# Mutating a nanobody against a Bradyrhizobium DUF4262 protein

The target was a DUF4262 domain-containing protein from Bradyrhizobium, possibly a single domain of it.

Target sequence: MFRDFEWPIAQEEADEALLRNIRERGCHILTGGGDNENPPYAFSVGLALNYAQAEIIVFGMAPLQAARAIDTVCSRATFGKKFIDGDISSDVIPGRKACFVEVPVEFYEKYLGAALWFYQNWPEPFPCLQLVWSDSEGRFPWEAGFDPALRKDQPILRGVS

Starting nanobody: QVKLEESGGGSVQAGGSLRLSCAASGHTFSDPAMGWFRQVPGKEREGVARIYISDDDTWYADSVRDRFTISQDNAKNTVYLQMNSLKLEDTAIYYCTLVDLSGIGDNLTAFVWGQGTQVTVSS

The predicted pose of the binder on its target:
Amino acid sequence: MFRDFEWPIAQEEADEALLRNIRERGCHILTGGGDNENPPYAFSVGLALNYAQAEIIVFGMAPLQAARAIDTVCSRATFGKKFIDGDISSDVIPGRKACFVEVPVEFYEKYLGAALWFYQNWPEPFPCLQLVWSDSEGRFPWEAGFDPALRKDQPILRGVS
Amino acid sequence: QVKLEESGGGSVQAGGSLRLSCAASGHTFSDPAMGWFRQVPGKEREGVARIYISDDDTWYADSVRDRFTISQDNAKNTVYLQMNSLKLEDTAIYYCTLVDLSGIGDNLTAFVWGQGTQVTVSS
Repeated sequence: MFRDFEWPIAQEEADEALLRNIRERGCHILTGGGDNENPPYAFSVGLALNYAQAEIIVFGMAPLQAARAIDTVCSRATFGKKFIDGDISSDVIPGRKACFVEVPVEFYEKYLGAALWFYQNWPEPFPCLQLVWSDSEGRFPWEAGFDPALRKDQPILRGVS
Repeated sequence: QVKLEESGGGSVQAGGSLRLSCAASGHTFSDPAMGWFRQVPGKEREGVARIYISDDDTWYADSVRDRFTISQDNAKNTVYLQMNSLKLEDTAIYYCTLVDLSGIGDNLTAFVWGQGTQVTVSS
């Protein structure tokens, strides 16, 4: 467990809010993307420290829907419920199956800047899982018959499909 | 400026029931989630129950599932925790919480704690 590390010092108001939320709420939630290069995404900072739960990133959802999915994982982590690579849940995203998929460290700099900042003194790379949601037929992007209209909404970071 | 007022705590014998209330005031939230945490002195806080106000979606800790029920009264901006079949291990300070998930766009998520109410279960 990563209990003993030096927290970074806030340089601006956004840093202060992040540190406060990790201390008081258990995690902080950030958004990114929604531009010409990346679909919209959201991710957590603090789950690994507070609950030994890998941080979560999710793509292709409206910000509020993404925040609720991450908050659901955070809430369950407060009870020692942990999601690991390969887990499938029907309860994290309403109306969809979701699969938790390990995020390779080479993607952290592109997507997880605030987490890299917070964990800069952590002795090893913090763990992160991508929350991958299914199409309306319950198929994931790597499965045959997955709705091709949805494929661009969530890049699968572990392996290009 | 957000205030959470808890009530309904107290002492009860094992097997008994209590109902906690939490009224929110001071601001209108776009997508609030409300719930309860509890803490035994010297131990970490643990989540008890949560409700997403907009659609009544609920979840519970395994230790309280089927014994506790969270509900809301939208007219009063109030959330209730009905605690039945209370056990000695349910003794704790119970904190009402509120988070407004709509703040994500500014990288800010408001999270509010109540002052806590003691629940004591005796044999």

All structures and outcomes here were computational predictions, not laboratory measurements. Numbering runs sequentially along each chain, without an antibody scheme.

The nanobody's CDR2 lay along a target helix, with Arg50, Tyr52 and Asp55 engaging the target's Arg68, Asp71 and Thr72. CDR3 reached target residues Arg25 and Ile29 to Thr31, while the framework met Glu24, Thr78, Phe79 and Lys81. This design was the first reference, the best so far against which a mutant was compared.

## Mutant 1

The binder received tyrosine in place of Arg50, which had formed a salt bridge with target Asp71. Predicted binding was greatly diminished. The mutant could not be placed reliably, probably because a neutral ring cannot replace that charge pair.

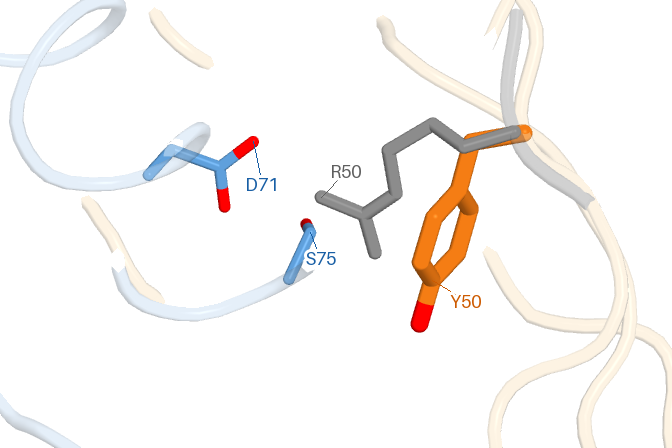
Tyrosine in place of Arg50, overlaid on the reference pose near target Asp71 and Ser75, with the old side chain gray, the new one orange and target residues blue. These views use one predicted model apiece and draw its polar contacts as dashes; some don't hold up in repeat predictions, and the text doesn't count them.

## Mutant 2

Tyrosine went in place of Gly105, a CDR3 residue without steady target contact. The mutation strengthened modelled binding greatly and was carried forward. The ring settled against target Pro63 and Leu64, plausibly covering nonpolar surface that glycine could not reach. Binder Asp57 also gained a salt bridge to target Arg68, while binder Ser54 lost its hydrogen bond there.

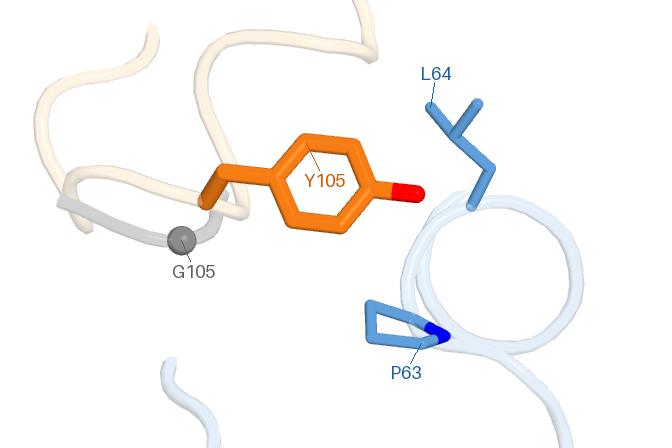
Tyrosine in place of Gly105, with target Pro63 and Leu64.

## Mutant 3

This mutant had asparagine in place of Asp57, valine in place of Ile104 and aspartate in place of Asn107. Asp57 had paired with target Arg68, Ile104 had covered the patch around target Ile29 and Pro63, and Asn107 had touched target His28, Leu30 and Thr31.

Predicted binding was better, and all three mutations entered the reference. Asn57 only grazed Arg68, Val104 moved to target Arg25, and Asp107 to target Ala17. Binder Tyr105 left Leu64 and spread onto Ile29, Leu30 and Thr31. The smaller valine may have made room for it, but this comparison could not apportion credit.

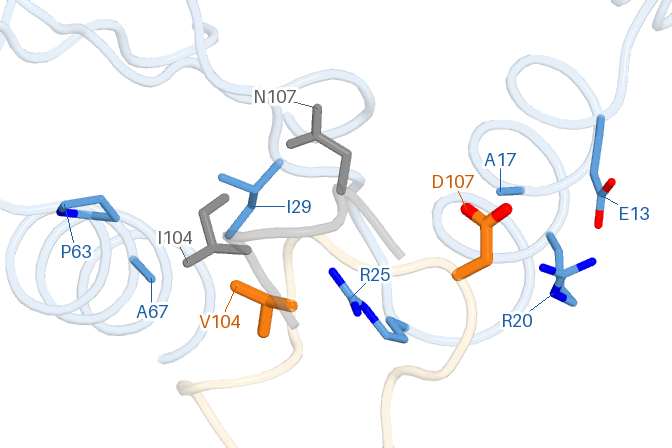
Valine in place of Ile104 and aspartate in place of Asn107, with target Glu13, Ala17, Arg20, Arg25, Ile29, Pro63 and Ala67.

## Mutant 4

The mutations were isoleucine in place of Asp31, lysine in place of Arg50 and leucine in place of Phe111. On the target, Asp31 had touched Leu64, Arg50 had bonded to Asp71 and Ser75, and Phe111 had rested against Glu24 and Arg25.

The computed comparison strongly favored the reference. No dependable pose emerged. Lysine keeps the charge but lacks arginine's broad hydrogen-bonding head, although either of the other mutations could have been responsible.

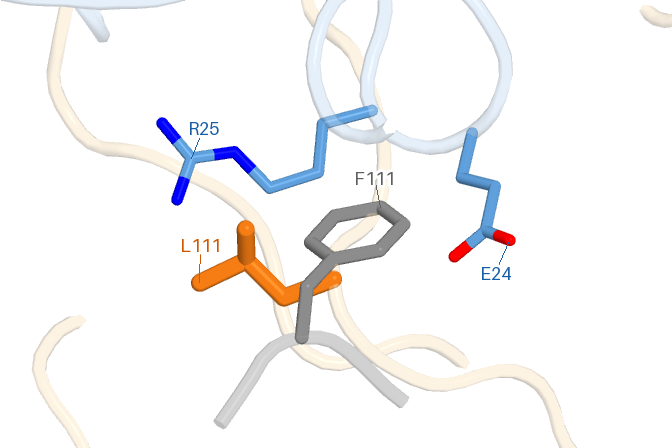
Leucine in place of Phe111, overlaid on the reference pose near target Glu24 and Arg25.

## Mutant 5

Serine was examined in place of Val99, a CDR3 residue that had only brushed target Asp71. Predicted binding fell sharply. Ser99 grazed target Arg25, and binder Tyr105 lost its hydrogen bond to the backbone of target Ala67. Valine may have supported the loop's shape more than it gripped the target.

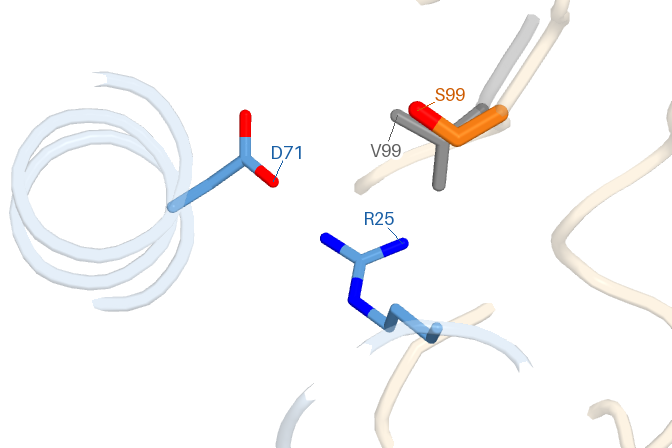
Serine in place of Val99, with target Arg25 and Asp71.

## Mutant 6

Asparagine went in place of Ala110, which had made no lasting target contact from CDR3. This strengthened modelled binding, and the mutant became the reference. Asn110 hydrogen-bonded to target Arg25. The gain probably came from offering the arginine an acceptor, which a methyl group cannot do.

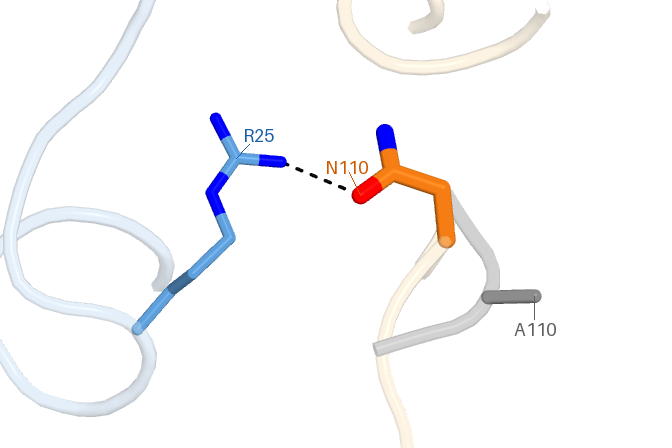
Asparagine in place of Ala110, with target Arg25.

## Mutant 7

Next came aspartate in place of Thr109, a CDR3 residue in faint contact with target Arg20. Predicted binding was essentially unaffected, and threonine stayed. Asp109 found no steady partner, so its charge apparently added little, though binder Asp107 gained contact with target Ala17.

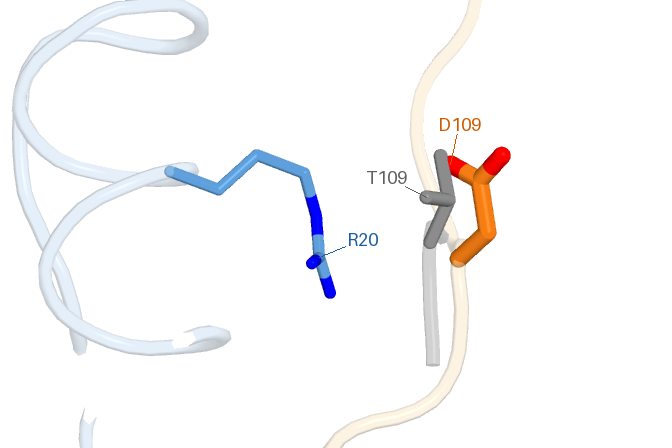
Aspartate in place of Thr109, with target Arg20.

## Mutant 8

Aspartate returned in place of Asn57, which had lightly touched target Arg68 from CDR2. The reference held a large predicted advantage. The mutant had no reliable pose, although Asp57 had once formed a salt bridge with Arg68. The contacts did not explain this, but the neutral amide appeared important in the current sequence.

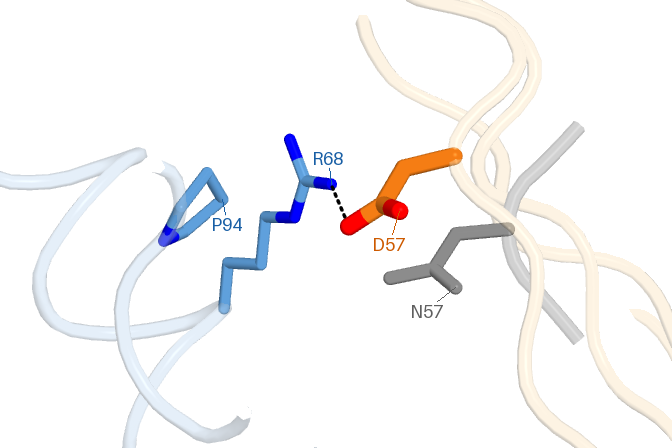
Aspartate in place of Asn57, with target Arg68 and Pro94.

## Mutant 9

Glycine returned in place of Tyr105. The tyrosine had contacted target Ile29, Leu30, Thr31, Ala42, Pro63 and Ala67, hydrogen-bonding to the backbone of the last two.

Computed binding was greatly diminished. Gly105 kept only a trace of contact with Ile29, and binder Asn110 and Trp113 lost their hydrogen bonds to target Arg25 and Glu24. The tyrosine seemed to anchor the whole loop.

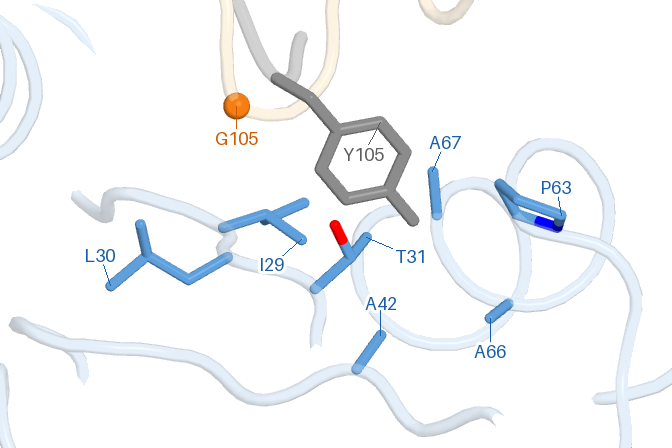
Glycine in place of Tyr105, with target Ile29, Leu30, Thr31, Ala42, Pro63, Ala66 and Ala67.

## Mutant 10

Asparagine went in place of Trp59, whose CDR2 ring had lain against target Thr72, Arg76, Phe79 and Asp91. The mutation strengthened predicted binding and was kept. Asn59 hydrogen-bonded to Arg76 and still touched Phe79, though binder Arg50 lost its hydrogen bond to target Ser75. A small amide may suit this largely polar patch better than a bulky ring.

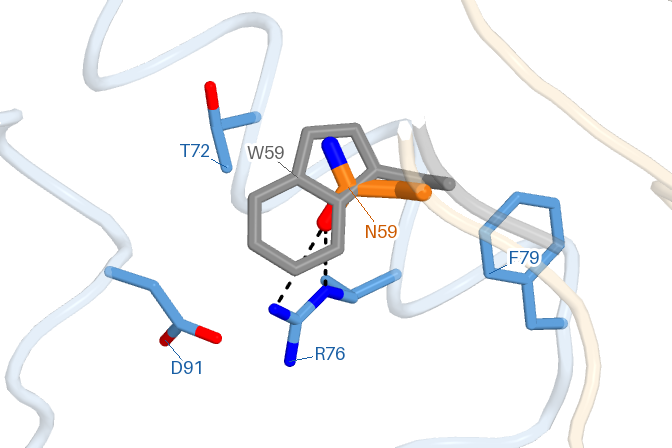
Asparagine in place of Trp59, with target Thr72, Arg76, Phe79 and Asp91.

## Mutant 11

The binder received histidine in place of Val99, which had skimmed target Arg25 and Asp71. Modelled binding was far worse. His99 hydrogen-bonded to Asp71, but binder Asp107 lost its backbone hydrogen bond to target Arg20, and binder Phe111 left target Glu24. Like serine, histidine disturbed contacts farther along CDR3, suggesting that the loop relied on a compact nonpolar residue here.

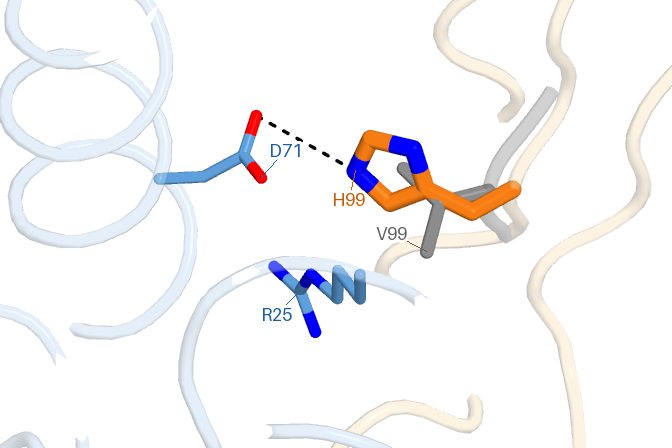
Histidine in place of Val99, with target Arg25 and Asp71.

## Mutant 12

Leucine went in place of Tyr52, which had leaned on target Arg68 and Asp71 and hydrogen-bonded to Asp71 and Thr72. The predicted advantage went to the reference. Leu52 scarcely reached Asp71, and binder Asp55 lost its salt bridge to Arg68. Binder Asp31 paired with Arg68 instead and binder Arg50 bonded to Thr72, perhaps partly offsetting the loss of tyrosine's hydrogen bonds.

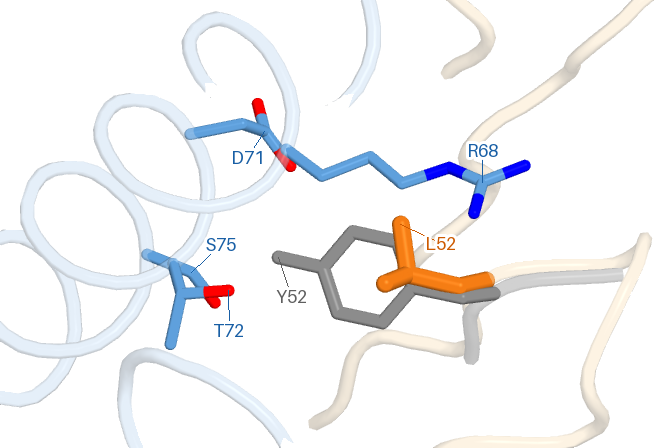
Leucine in place of Tyr52, with target Arg68, Asp71, Thr72 and Ser75.

## Mutant 13

Tryptophan was examined in place of Leu108, a CDR3 residue in marginal contact with target Arg20. Predicted binding hardly changed, and leucine stayed. Trp108 met target Arg25, His28, Ile29 and Ala67 and hydrogen-bonded to the Ile29 backbone. Why these contacts brought no gain was unclear.

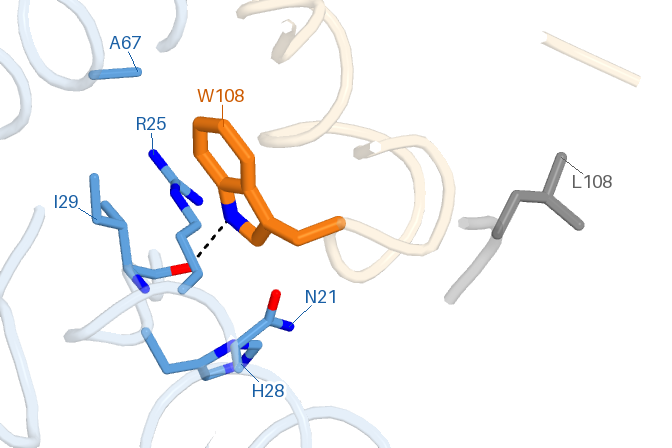
Tryptophan in place of Leu108, with the old binder overlaid on the new pose near target Asn21, Arg25, His28, Ile29 and Ala67.

## Mutant 14

This mutant had serine in place of Tyr52, arginine in place of Asp107 and isoleucine in place of Leu108. On the target, Tyr52 had engaged Arg68, Asp71 and Thr72, and Leu108 had grazed Arg20. Asp107 had touched Ala14 and Ala17, bonded through its backbone to Arg20, and sat near the like-charged Glu13.

The mutations weakened computed binding greatly. No credible pose was found, even though arginine might have complemented Glu13. Losing Tyr52 was a plausible cause, but the three effects could not be separated.

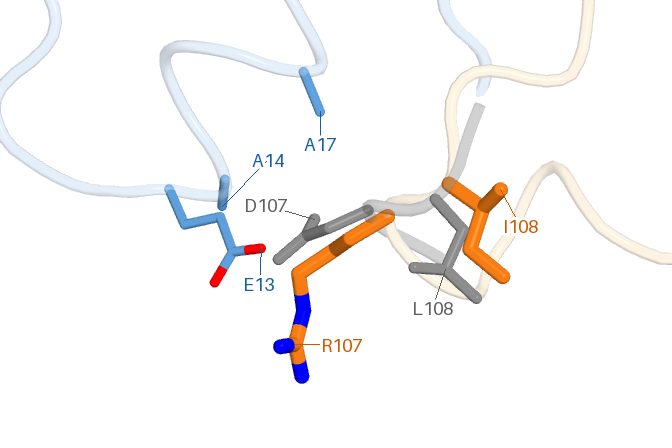
Arginine in place of Asp107 and isoleucine in place of Leu108, with target Glu13, Ala14 and Ala17.

## Mutant 15

Phenylalanine went in place of Tyr52, removing the hydroxyl from the residue that had hydrogen-bonded to target Asp71 and Thr72. Predicted binding was far worse. Phe52 still lay against target Arg68, but those bonds vanished, and binder Phe111 and Trp113 lost contact with target Glu24. The hydroxyl therefore seemed central, though it remained uncertain why phenylalanine cost more than leucine.

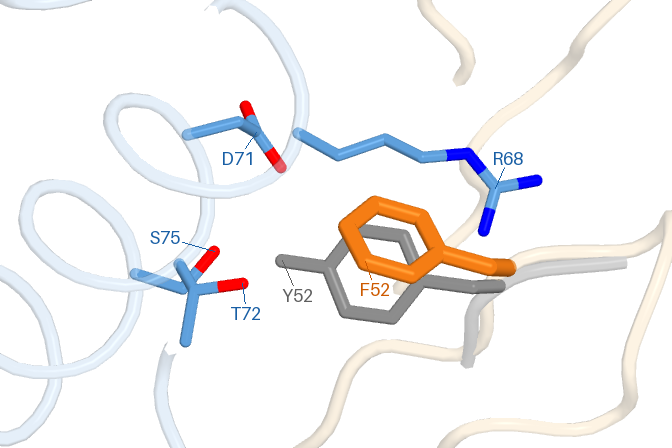
Phenylalanine in place of Tyr52, with target Arg68, Asp71, Thr72 and Ser75.

## What the target wants from a binder

The best design was mutant 10, carrying Asn57, Asn59, Val104, Tyr105, Asp107 and Asn110. Its interface was modelled with confidence, and its predicted binding was far better than at the start.

Final nanobody: QVKLEESGGGSVQAGGSLRLSCAASGHTFSDPAMGWFRQVPGKEREGVARIYISDDNTNYADSVRDRFTISQDNAKNTVYLQMNSLKLEDTAIYYCTLVDLSGVYDDLTNFVWGQGTQVTVSS

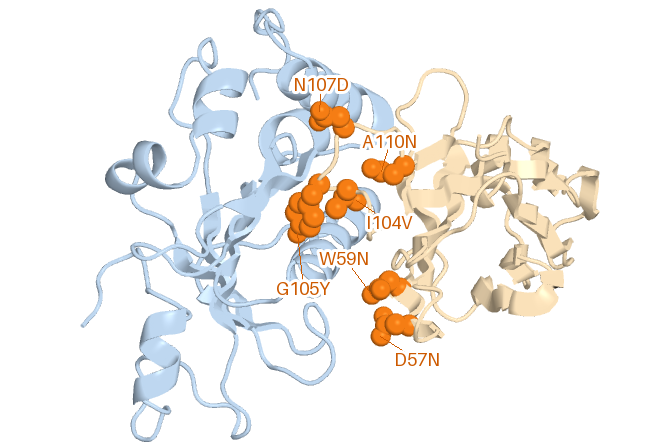
The final complex, with the target pale blue, the binder pale orange and side chains that differ from the start as orange spheres.

The predictions favored two anchors. In CDR2, Arg50 supplied a positive charge for target Asp71, and Tyr52 a hydroxyl for Asp71 and Thr72. In CDR3, Tyr105 covered the mostly nonpolar patch around target Ile29, Pro63 and Ala67 while bonding to its backbone. Around these anchors, the predictions favored small amides at binder positions 59 and 110, facing target Arg76 and Arg25, along with neutral Asn57 and compact, nonpolar Val99.

They argued against removing either tyrosine, losing the charge at binder position 50, putting a polar residue at 99 or restoring aspartate at 57. Extra bulk at 108 and negative charge at 109 brought no predicted benefit.